Scientist: The target is a Colicin D immunity protein domain-containing protein from Halobacteria.
Target sequence: MNEEYVRKYTDLIREFVRGEVTATEFSTKYMNEFLDDDEIPDDEVFESLDYLFVEADAYCGPELRDDVIGGIGEAELEASATEVLEELNELLDENDR
Starting binder, our first template: SEERFLSTVLILFFKNGKLIGFFEQTSEFVVDSRYAKQIERKKERLRDALSPYISEEAVREILRRFARGVYERRNKTFVVRDGDYRIEFTLTN

Predicted structure:
């Protein structure tokens, strides 16, 4: 597992979970990082990152909502980001042991 | 690269001829052993978006066409009518 690769994502996710960036800032930054990425990580890492990408893609800020189907709000995005952060940190911990 | 590719879905929802909403999904697929699992995840999101509006049979048909389009790396544009609803589906790979 490439730990530097994983940490670039956990750093982004942690900023959002700690309240250091808004949901809009996070979803934009996260999606741009994932779309600009041309590495193929281990299956478990990719699965967690892709899951959060789906959630970030579904995130709909309050200004864009009435006609968007399948959108999610900030609370659901934060819950998903928290879950993924825990998953990635567990993978990093397993690799260090 | 050929190992990662961008895929987008746009679905327009019409009821009795009036546009009532839209769904957009961006995906970046990785073509390896995890490919089928990625496609199933995106199908689940599509199912959740479609099922309030059209029958289970119509949803299954749209999902089948979606999956085939992704596996073949083909663009797909089609219309499904079910009751009062008209669904315009566009897949771009």
């Amino acid at each position: 597992m490439n730990e530097e690769y994983v940490r670039k994502y956990t750093d982004l996710i942690r900023e959002f979970v700690r309240g250091e960036v808004t949901a809009t800032e996070f979803s934009t930054k996260y999606m741009n990082e994932f779309l600009d990425d041309d590495e193929i990580p281990d299956d478990e890492v990719f699965e967690s990152l892709d899951y959060l990408f789906v959630e970030a893609d579904a995130y709909c800020g309050p200004e864009l909502r009435d006609d968007v189907i399948g959108g999610i709000g900030e609370a659901e995005l934060e819950a998903s980001a928290t879950e993924v952060l825990e998953e990635l940190n567990e993978l990093l911990d397993e690799n260090d042991r | 690269s050929e190992e990662r590719f961008l895929s987008t879905v746009l679905i327009l929802f019409f009821k009795n001829g009036k546009l009532i909403g839209f769904f957009e999904q961006t995906s970046e697929f990785v073509v390896d052993s995890r490919y089928a699992k990625q496609i199933e995840r995106k199908k689940e999101r599509l199912r959740d978006a479609l099922s309030p509006y059209i029958s289970e049979e119509a949803v299954r048909e749209i999902l089948r066409r979606f999956a085939r389009g992704v596996y073949e790396r083909r663009n797909k544009t089609f219309v499904v009518r079910d009751g009062d609803y008209r669904i315009e589906f566009t897949l771009t790979n």
Everything we say about structure or binding here is computed by a structure prediction model, and no experiment has confirmed any of it. Take Glu24Leu, Arg41Met and Tyr53Phe, made together. Is this variant a stronger binder?

Colleague: No, it's predicted to be a much weaker binder, so the template stays. In the template, Arg41, on the binder's first helix, forms salt bridges with target Glu47 and Asp50 and packs against Tyr51 and Val54. Tyr53, in a loop, rests on target Ile69, while strand residue Glu24 only grazes Asp57. The variant's own pose is too uncertain to read. A likely factor is that methionine has no charge to offer those two acids.

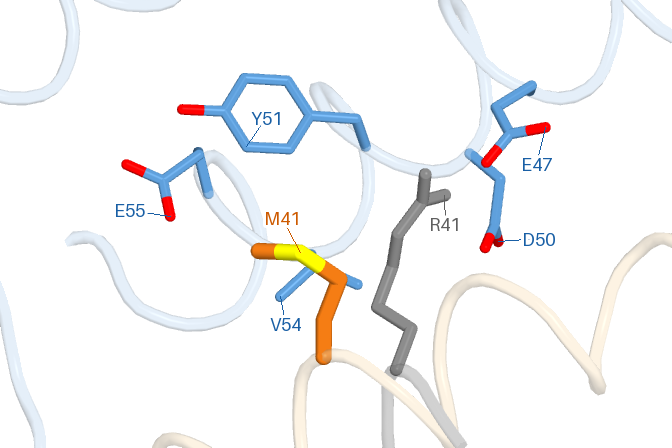
Arg41Met laid onto the earlier design's pose, with target residues Glu47, Asp50, Tyr51, Val54 and Glu55; the old side chain is gray, the new one orange and the target blue. Dashes in these pictures mark polar contacts in a single prediction; a bond that most other predictions lack is treated as absent in the text.

Scientist: Now Phe23Met, Gln38Val and Arg41Tyr. Is this variant likely to be stickier toward the target?

Colleague: No, it's likely far less sticky, by the same predictions, and the template is unchanged. Phe23, on the second strand, packs on target Ile69. Gln38, on the first helix, lies against target Phe46, and Arg41 holds its two acids. None of the replacements gets a trustworthy placement. Tyrosine is aromatic but uncharged, so losing the pairing with Glu47 and Asp50 probably hurts again, though three changes share the result.

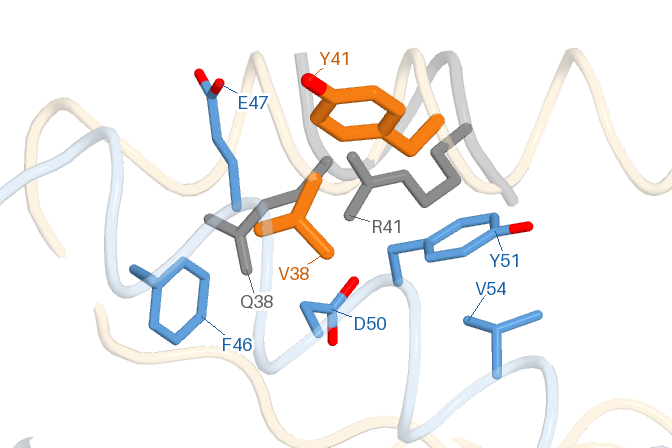
Arg41Tyr and Gln38Val near target residues Phe46, Glu47, Asp50, Tyr51 and Val54.

Scientist: Glu28Ala with Val30Thr, both on the second strand. Does this pair make the template a weaker binder?

Colleague: Yes, weaker in the prediction, so neither change is kept. Glu28 packs on target Phe34 and Leu35; alanine reaches only Phe34. Thr30 keeps valine's contacts with Ile40 and Phe46. Elsewhere, Arg41 loses a hydrogen bond to the backbone of target Glu47. Alanine's short side chain may explain part of the drop.

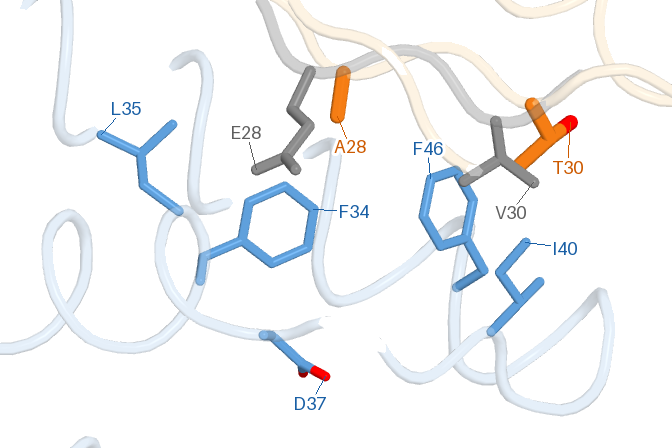
Glu28Ala and Val30Thr beside target residues Phe34, Leu35, Asp37, Ile40 and Phe46.

Scientist: What verdict would you give Phe13Trp, Phe22Leu and Phe23Met together?

Colleague: Unfavourable; predicted binding falls steeply, and the template holds. All three phenylalanines sit on the binder's first two strands. Phe13 and Phe23 pack on target Ile69. Phe22 covers Asp67 and Val68, and its backbone pairs with the backbones of Asp67 and Ile69. The model has no settled pose for the variant. Altering three neighbouring aromatic contacts at once probably disturbs this edge, but the single effects can't be separated.

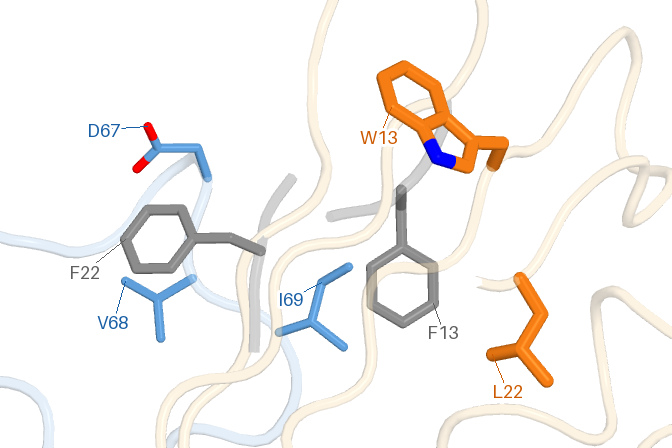
Phe22Leu and Phe13Trp laid onto the earlier design's pose, with target residues Asp67, Val68 and Ile69.

Scientist: Leu6Gln on the first strand, Lys42Arg on the first helix and Tyr71Glu on the second helix. Is this set deleterious to binding?

Colleague: No; it's predicted to be advantageous, and by a wide margin. All three changes enter the template. Leu6 hardly meets target Leu35, whereas Gln6 packs on it. Arg42 keeps lysine's salt bridge with Asp50 but gives up its packing on Val54. Residue 71 has no steady target contact before or after. Gln38 also gains a hydrogen bond to Asp50. These modest shifts don't fully account for so large a gain, and no single change can claim it.

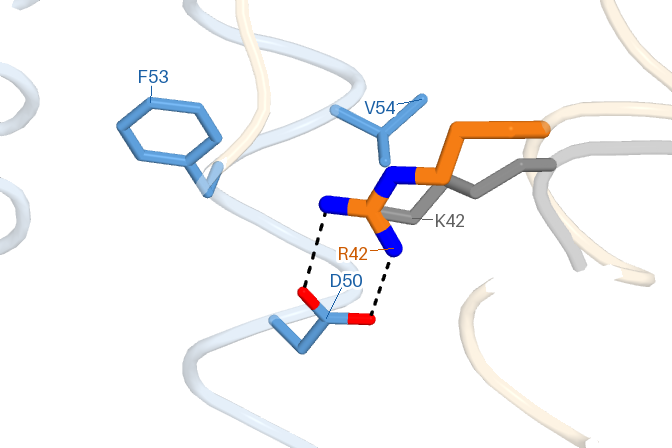
Lys42Arg with target residues Asp50, Phe53 and Val54.

Scientist: On that new template, Gly21Glu and Lys37Arg. Does the variant show enhanced affinity?

Colleague: No, its predicted affinity is greatly diminished, and the template stays. Gly21, on the second strand, just brushes target Asp67 and Ile69; Glu21 packs on Ile69. On the helix, Arg37 keeps lysine's salt bridge and packing with target Glu47. Gln38 loses its contacts with Asp50. One plausible problem is the new negative charge at position 21, close to Asp67.

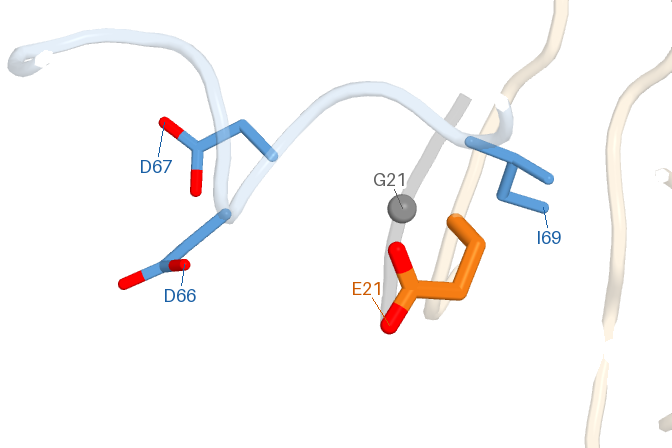
Gly21Glu with target residues Asp66, Asp67 and Ile69.

Scientist: Arg41Lys and Ala49Leu, both on the first helix. Is this variant a stronger binder?

Colleague: No, it's a far weaker binder in the prediction, and neither change is kept. Lysine keeps the positive charge, yet Lys41 only skims Glu47, losing the salt bridges to both acids and the packing on Tyr51 and Val54. Leu49 does gain packing on target Ile69. Lysine's smaller head group seems a poor stand-in for arginine here.

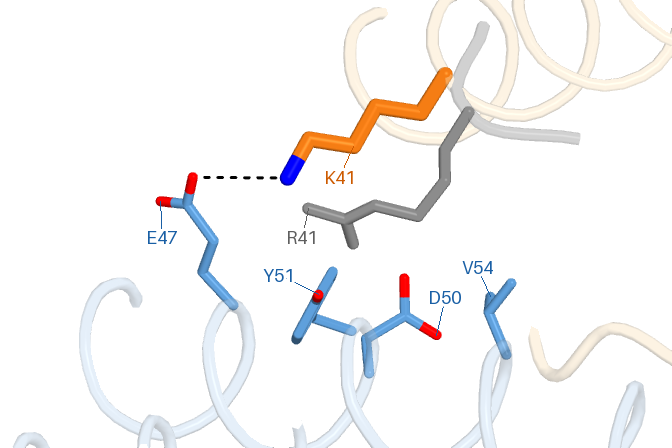
Arg41Lys with target residues Glu47, Asp50, Tyr51 and Val54.

Scientist: Gln25Ser and Arg42Asp. Is this variant likely to be stickier?

Colleague: No, likely much less sticky, the model says, so the template stands. Gln25, on the second strand, has only slight contact with target Asp57, while Arg42 forms a salt bridge with Asp50. The variant's pose can't be trusted. Aspartate would put a negative charge where the template answers one, so repulsion is the likelier culprit.

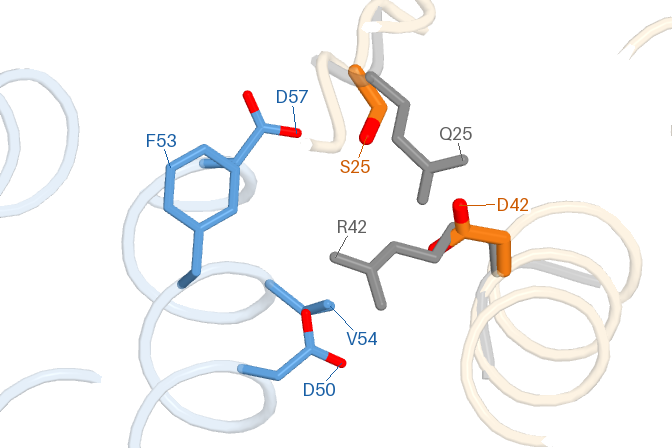
Arg42Asp and Gln25Ser laid onto the earlier design's pose, with target residues Asp50, Phe53, Val54 and Asp57.

Scientist: Phe23Tyr, Glu28Ala and Arg42Leu. Does this combination make the template a weaker binder?

Colleague: Yes, weaker by prediction, and the template is kept. Tyr23 touches the target as lightly as Phe23 did. Ala28 again loses Leu35 and keeps Phe34. Leu42 packs on target Val54 but can't pair with Asp50. The lost charge pairing may outweigh the greasy contact gained, though the alanine could contribute too.

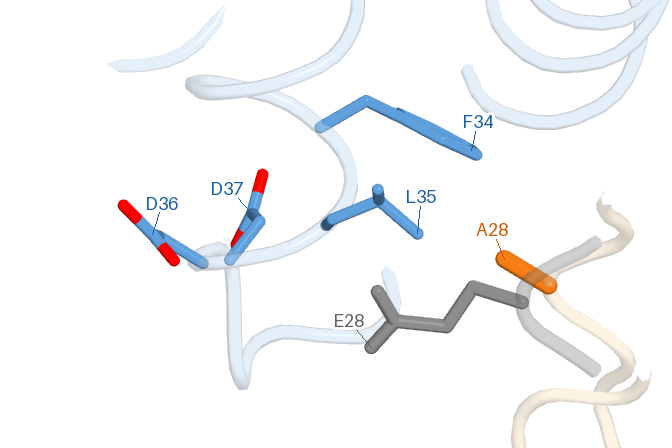
Glu28Ala with target residues Phe34, Leu35, Asp36 and Asp37.

Scientist: What's your verdict on Gly21Ser, Gln38Leu and Arg42Glu?

Colleague: Unfavourable; predicted binding goes down sharply. The template is untouched. Its Gln38 packs on target Phe46 and Asp50 and hydrogen-bonds to Asp50, which Arg42 also pairs with. No replacement is placed with confidence. Glu42 would reverse the charge beside Asp50, a probable source of repulsion, and Leu38 can't form a side-chain hydrogen bond.

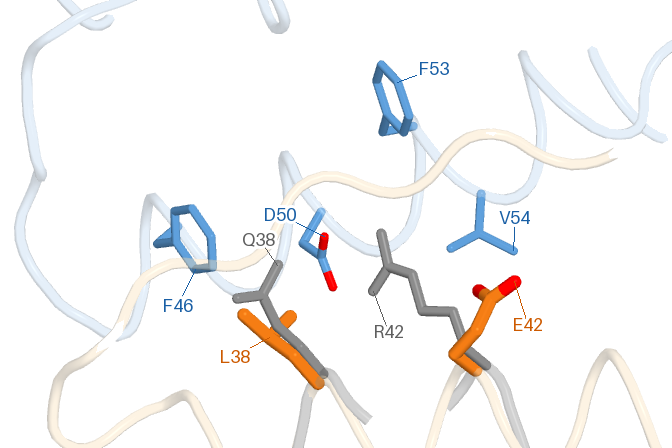
Gln38Leu and Arg42Glu laid onto the earlier design's pose, with target residues Phe46, Asp50, Phe53 and Val54.

Scientist: Arg4Lys, Phe22Leu and Arg41Trp. Is this set deleterious?

Colleague: No, it's predicted to be neutral, which isn't enough to replace the template. On the first strand, Lys4 still hydrogen-bonds to the backbones of target Asp37 and Glu39, but loses the one to Phe34 and the salt bridge with Asp37. Leu22 keeps the backbone pairing with less packing. Trp41 gives up both salt bridges yet packs on Asp50, Tyr51 and Val54. Its broad aromatic surface may partly make up for the missing charge.

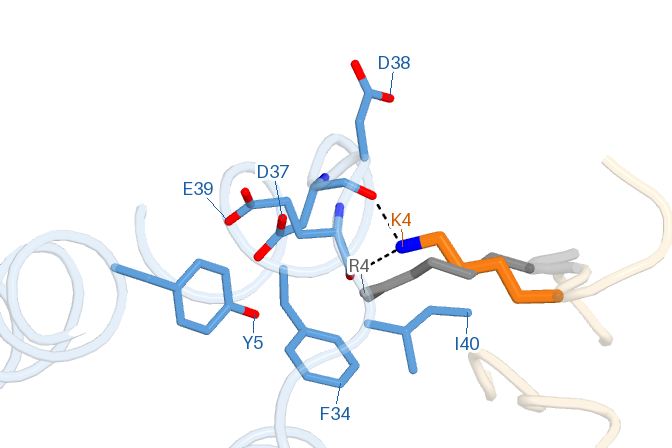
Arg4Lys with target residues Tyr5, Phe34, Asp37, Asp38, Glu39 and Ile40.

Scientist: Gly21Gln, Lys37Glu and Arg42Leu. Does this variant show enhanced affinity over the template?

Colleague: No, predicted affinity is severely diminished, and nothing carries over. Lys37 pairs with target Glu47 and Arg42 with Asp50, so two salt bridges are at stake. The variant's contacts are too uncertain to describe. Glu37 would set like charges against each other at Glu47, and leucine offers Asp50 none, which together plausibly weaken the helix's hold.

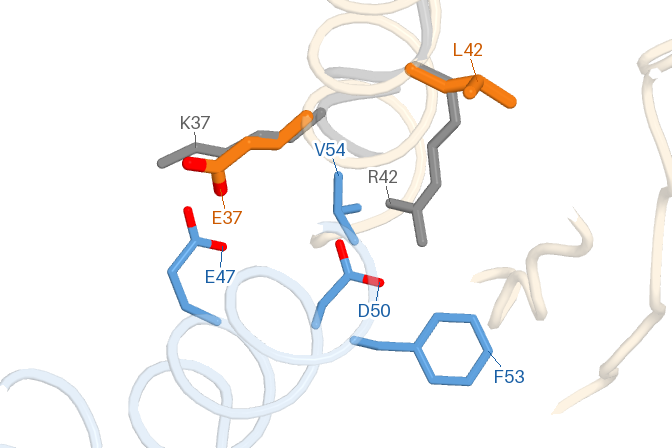
Arg42Leu and Lys37Glu laid onto the earlier design's pose, with target residues Glu47, Asp50, Phe53 and Val54.

Scientist: Phe22His and Ser27Leu, on the second strand. Is this a stronger binder?

Colleague: No, it's predicted to be a weaker one, so the template remains. His22 keeps the backbone pairing and its side chain adds a hydrogen bond to the backbone of target Asp67, but packing on Val68 goes. Leu27 has no steady target contact, where Ser27 had a faint one with Phe53. Histidine's more polar ring may suit Val68 less well.

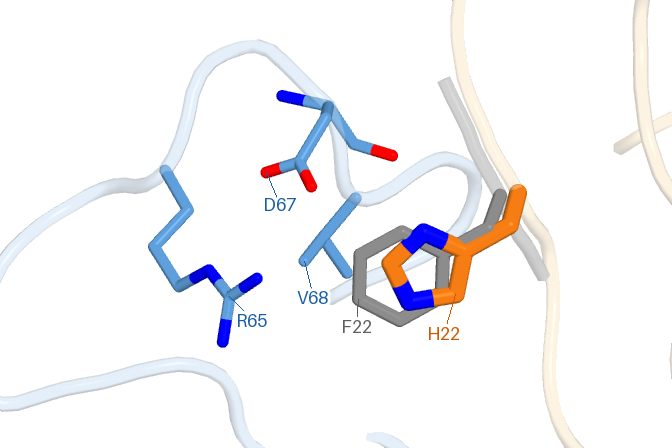
Phe22His with target residues Arg65, Asp67 and Val68.

Scientist: Phe13Leu, Glu28Ala and Arg42Asn. Likely to be stickier?

Colleague: No, likely less sticky, according to the model, and the template stays. Leu13 still packs on target Ile69. Ala28 loses Leu35 once more, and Asn42 merely grazes Val54. Asparagine is polar but uncharged, so the missing salt bridge with Asp50 is a reasonable suspect alongside the shortened residue 28.

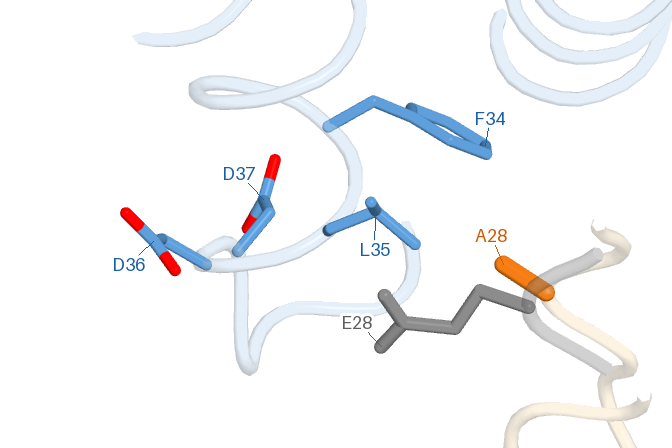
Glu28Ala with target residues Phe34, Leu35, Asp36 and Asp37.

Scientist: Ile11Met on the first strand and Gln25Met on the second. Does this pair make a weaker binder?

Colleague: No, a stronger one, the prediction says, and both changes join the template. The contacts don't explain why. Residue 11 has no steady target contact before or after, and Met25 meets Asp57 as faintly as Gln25 did. The one visible gain is Arg45, on the first helix, packing on Asp57.

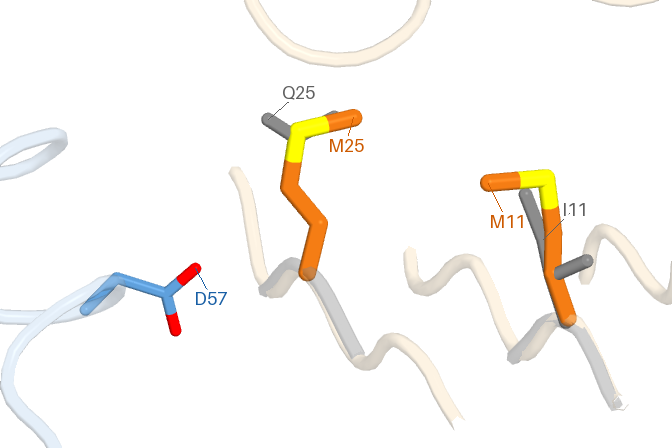
Gln25Met and Ile11Met with target residue Asp57.

Scientist: With those in place, what verdict for Phe13Tyr, Gly21Tyr and Gln38Leu?

Colleague: Unfavourable; binding is predicted to go down, so the template is unchanged. Tyr13 still packs on target Ile69, and Tyr21 adds packing on Asp67 and Ile69. Leu38 keeps its packing on Phe46 and Asp50 but loses the hydrogen bond to Asp50. More contact at residue 21 doesn't rescue the variant; replacing a polar side chain beside an acid may be part of the cost.

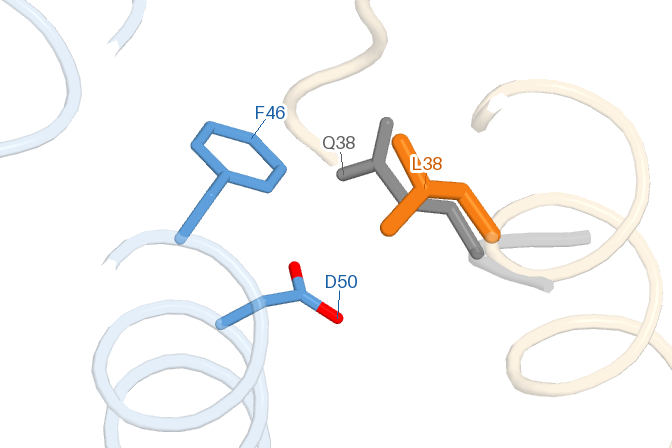
Gln38Leu with target residues Phe46 and Asp50.

Scientist: Phe13Leu, Thr26Ile and Glu28Tyr. Deleterious?

Colleague: No, predicted to be neutral, and the template stays. Leu13 keeps Ile69. Ile26, on the second strand, adds target Met31 to its Leu35 packing and keeps its backbone hydrogen bond to Asp57. Tyr28 holds Phe34 and Leu35, and its side chain bonds to the backbone of Asp37. Meanwhile Arg4 loses bonds to the backbones of Phe34 and Glu39, so gains and losses may cancel.

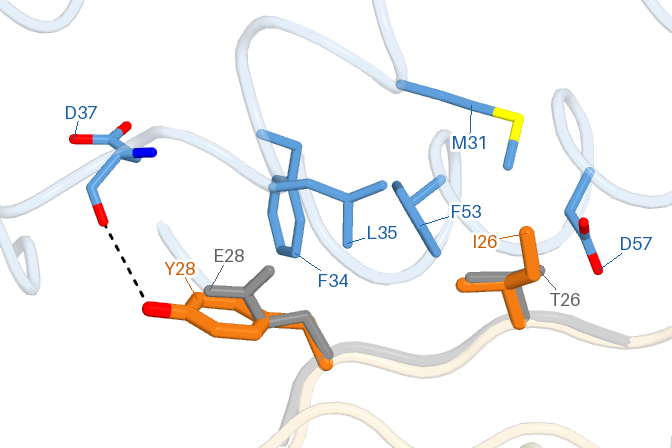
Thr26Ile and Glu28Tyr with target residues Met31, Phe34, Leu35, Asp37, Phe53 and Asp57.

Scientist: Arg41Lys, Arg42Asp and Tyr53Asp. Does this variant show enhanced affinity?

Colleague: No, its predicted affinity is heavily diminished, and the template holds. Arg41 and Arg42 both pair with target Asp50, and Tyr53 packs on Ile69. The model can't settle where the new side chains go. Asp42 would bring a negative charge toward Asp50, and Asp53 swaps an aromatic ring for a small charged group near Ile69; either could hurt.

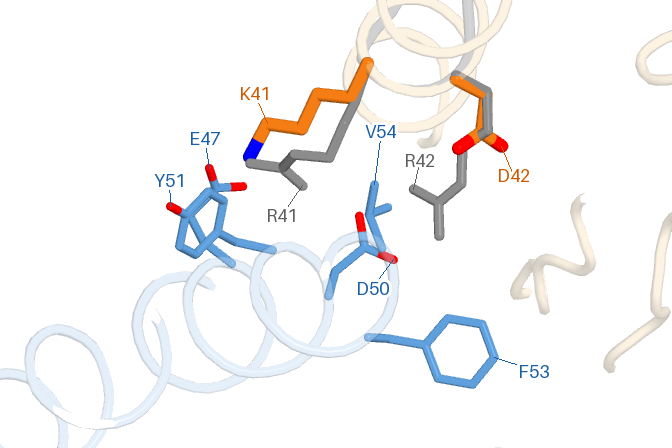
Arg41Lys and Arg42Asp laid onto the earlier design's pose, with target residues Glu47, Asp50, Tyr51, Phe53 and Val54.

Scientist: Gln6Arg and Glu28Ala. Is this a stronger binder?

Colleague: No, it's predicted to bind about as well, so the template is kept. Arg6 still packs on target Leu35, and its side chain adds a hydrogen bond to that residue's backbone and a salt bridge with Asp36. Ala28 loses Leu35, and Thr26 does too. The new charge pairing may offset what the alanine gives up.

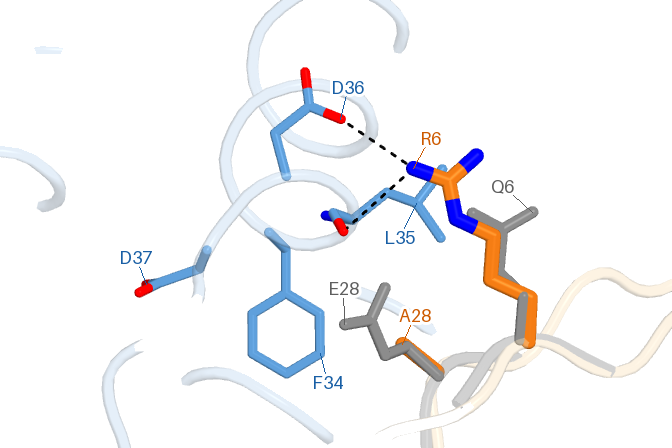
Glu28Ala and Gln6Arg with target residues Phe34, Leu35, Asp36 and Asp37.

Scientist: So which design stands at the end?

Colleague: The template carrying Leu6Gln, Ile11Met, Gln25Met, Lys42Arg and Tyr71Glu. It's predicted to bind far better than the starting design.
Final design: SEERFQSTVLMLFFKNGKLIGFFEMTSEFVVDSRYAKQIERRKERLRDALSPYISEEAVREILRRFARGVEERRNKTFVVRDGDYRIEFTLTN

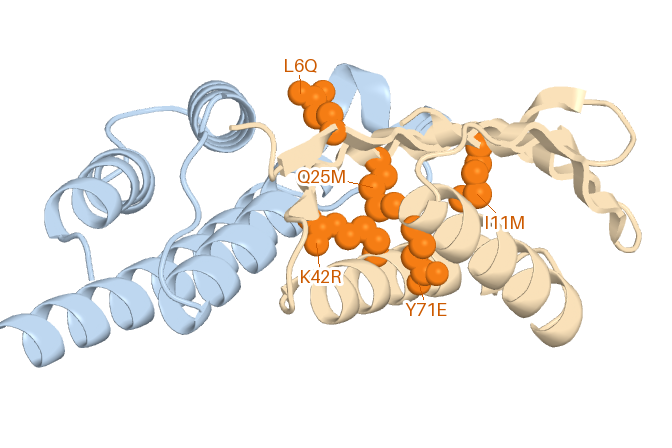
The whole final complex, with the target pale blue, the binder pale orange and the side chains that differ from the start as orange spheres.

Scientist: What does this target want from a binder?

Colleague: Above all, the predictions favor positive charge on the first helix, facing the target's acids. Arg41 answers Glu47 and Asp50; methionine, tyrosine and lysine there all came in much weaker sets, while tryptophan sat in a neutral one. At 42, arginine suits Asp50, and every set with aspartate, glutamate, asparagine or leucine scored lower. Lys37 faces Glu47, so an acid there looks risky. Gln38 seems best left polar.

On the strands, the predictions favor aromatic residues at 13 and 22 against Ile69 and Val68, although leucine at each also appeared in a neutral set. Position 28 wants enough reach for Phe34 and Leu35: glutamate or tyrosine serves, while alanine usually came with a loss. Gln6 covers Leu35, and arginine looks tolerable there. Arg4 grips the loop around Asp37 to Ile40. Gly21 is best left alone, since every set replacing it fell.

The changes always came in groups, so each of these lessons is a lean, not a proof.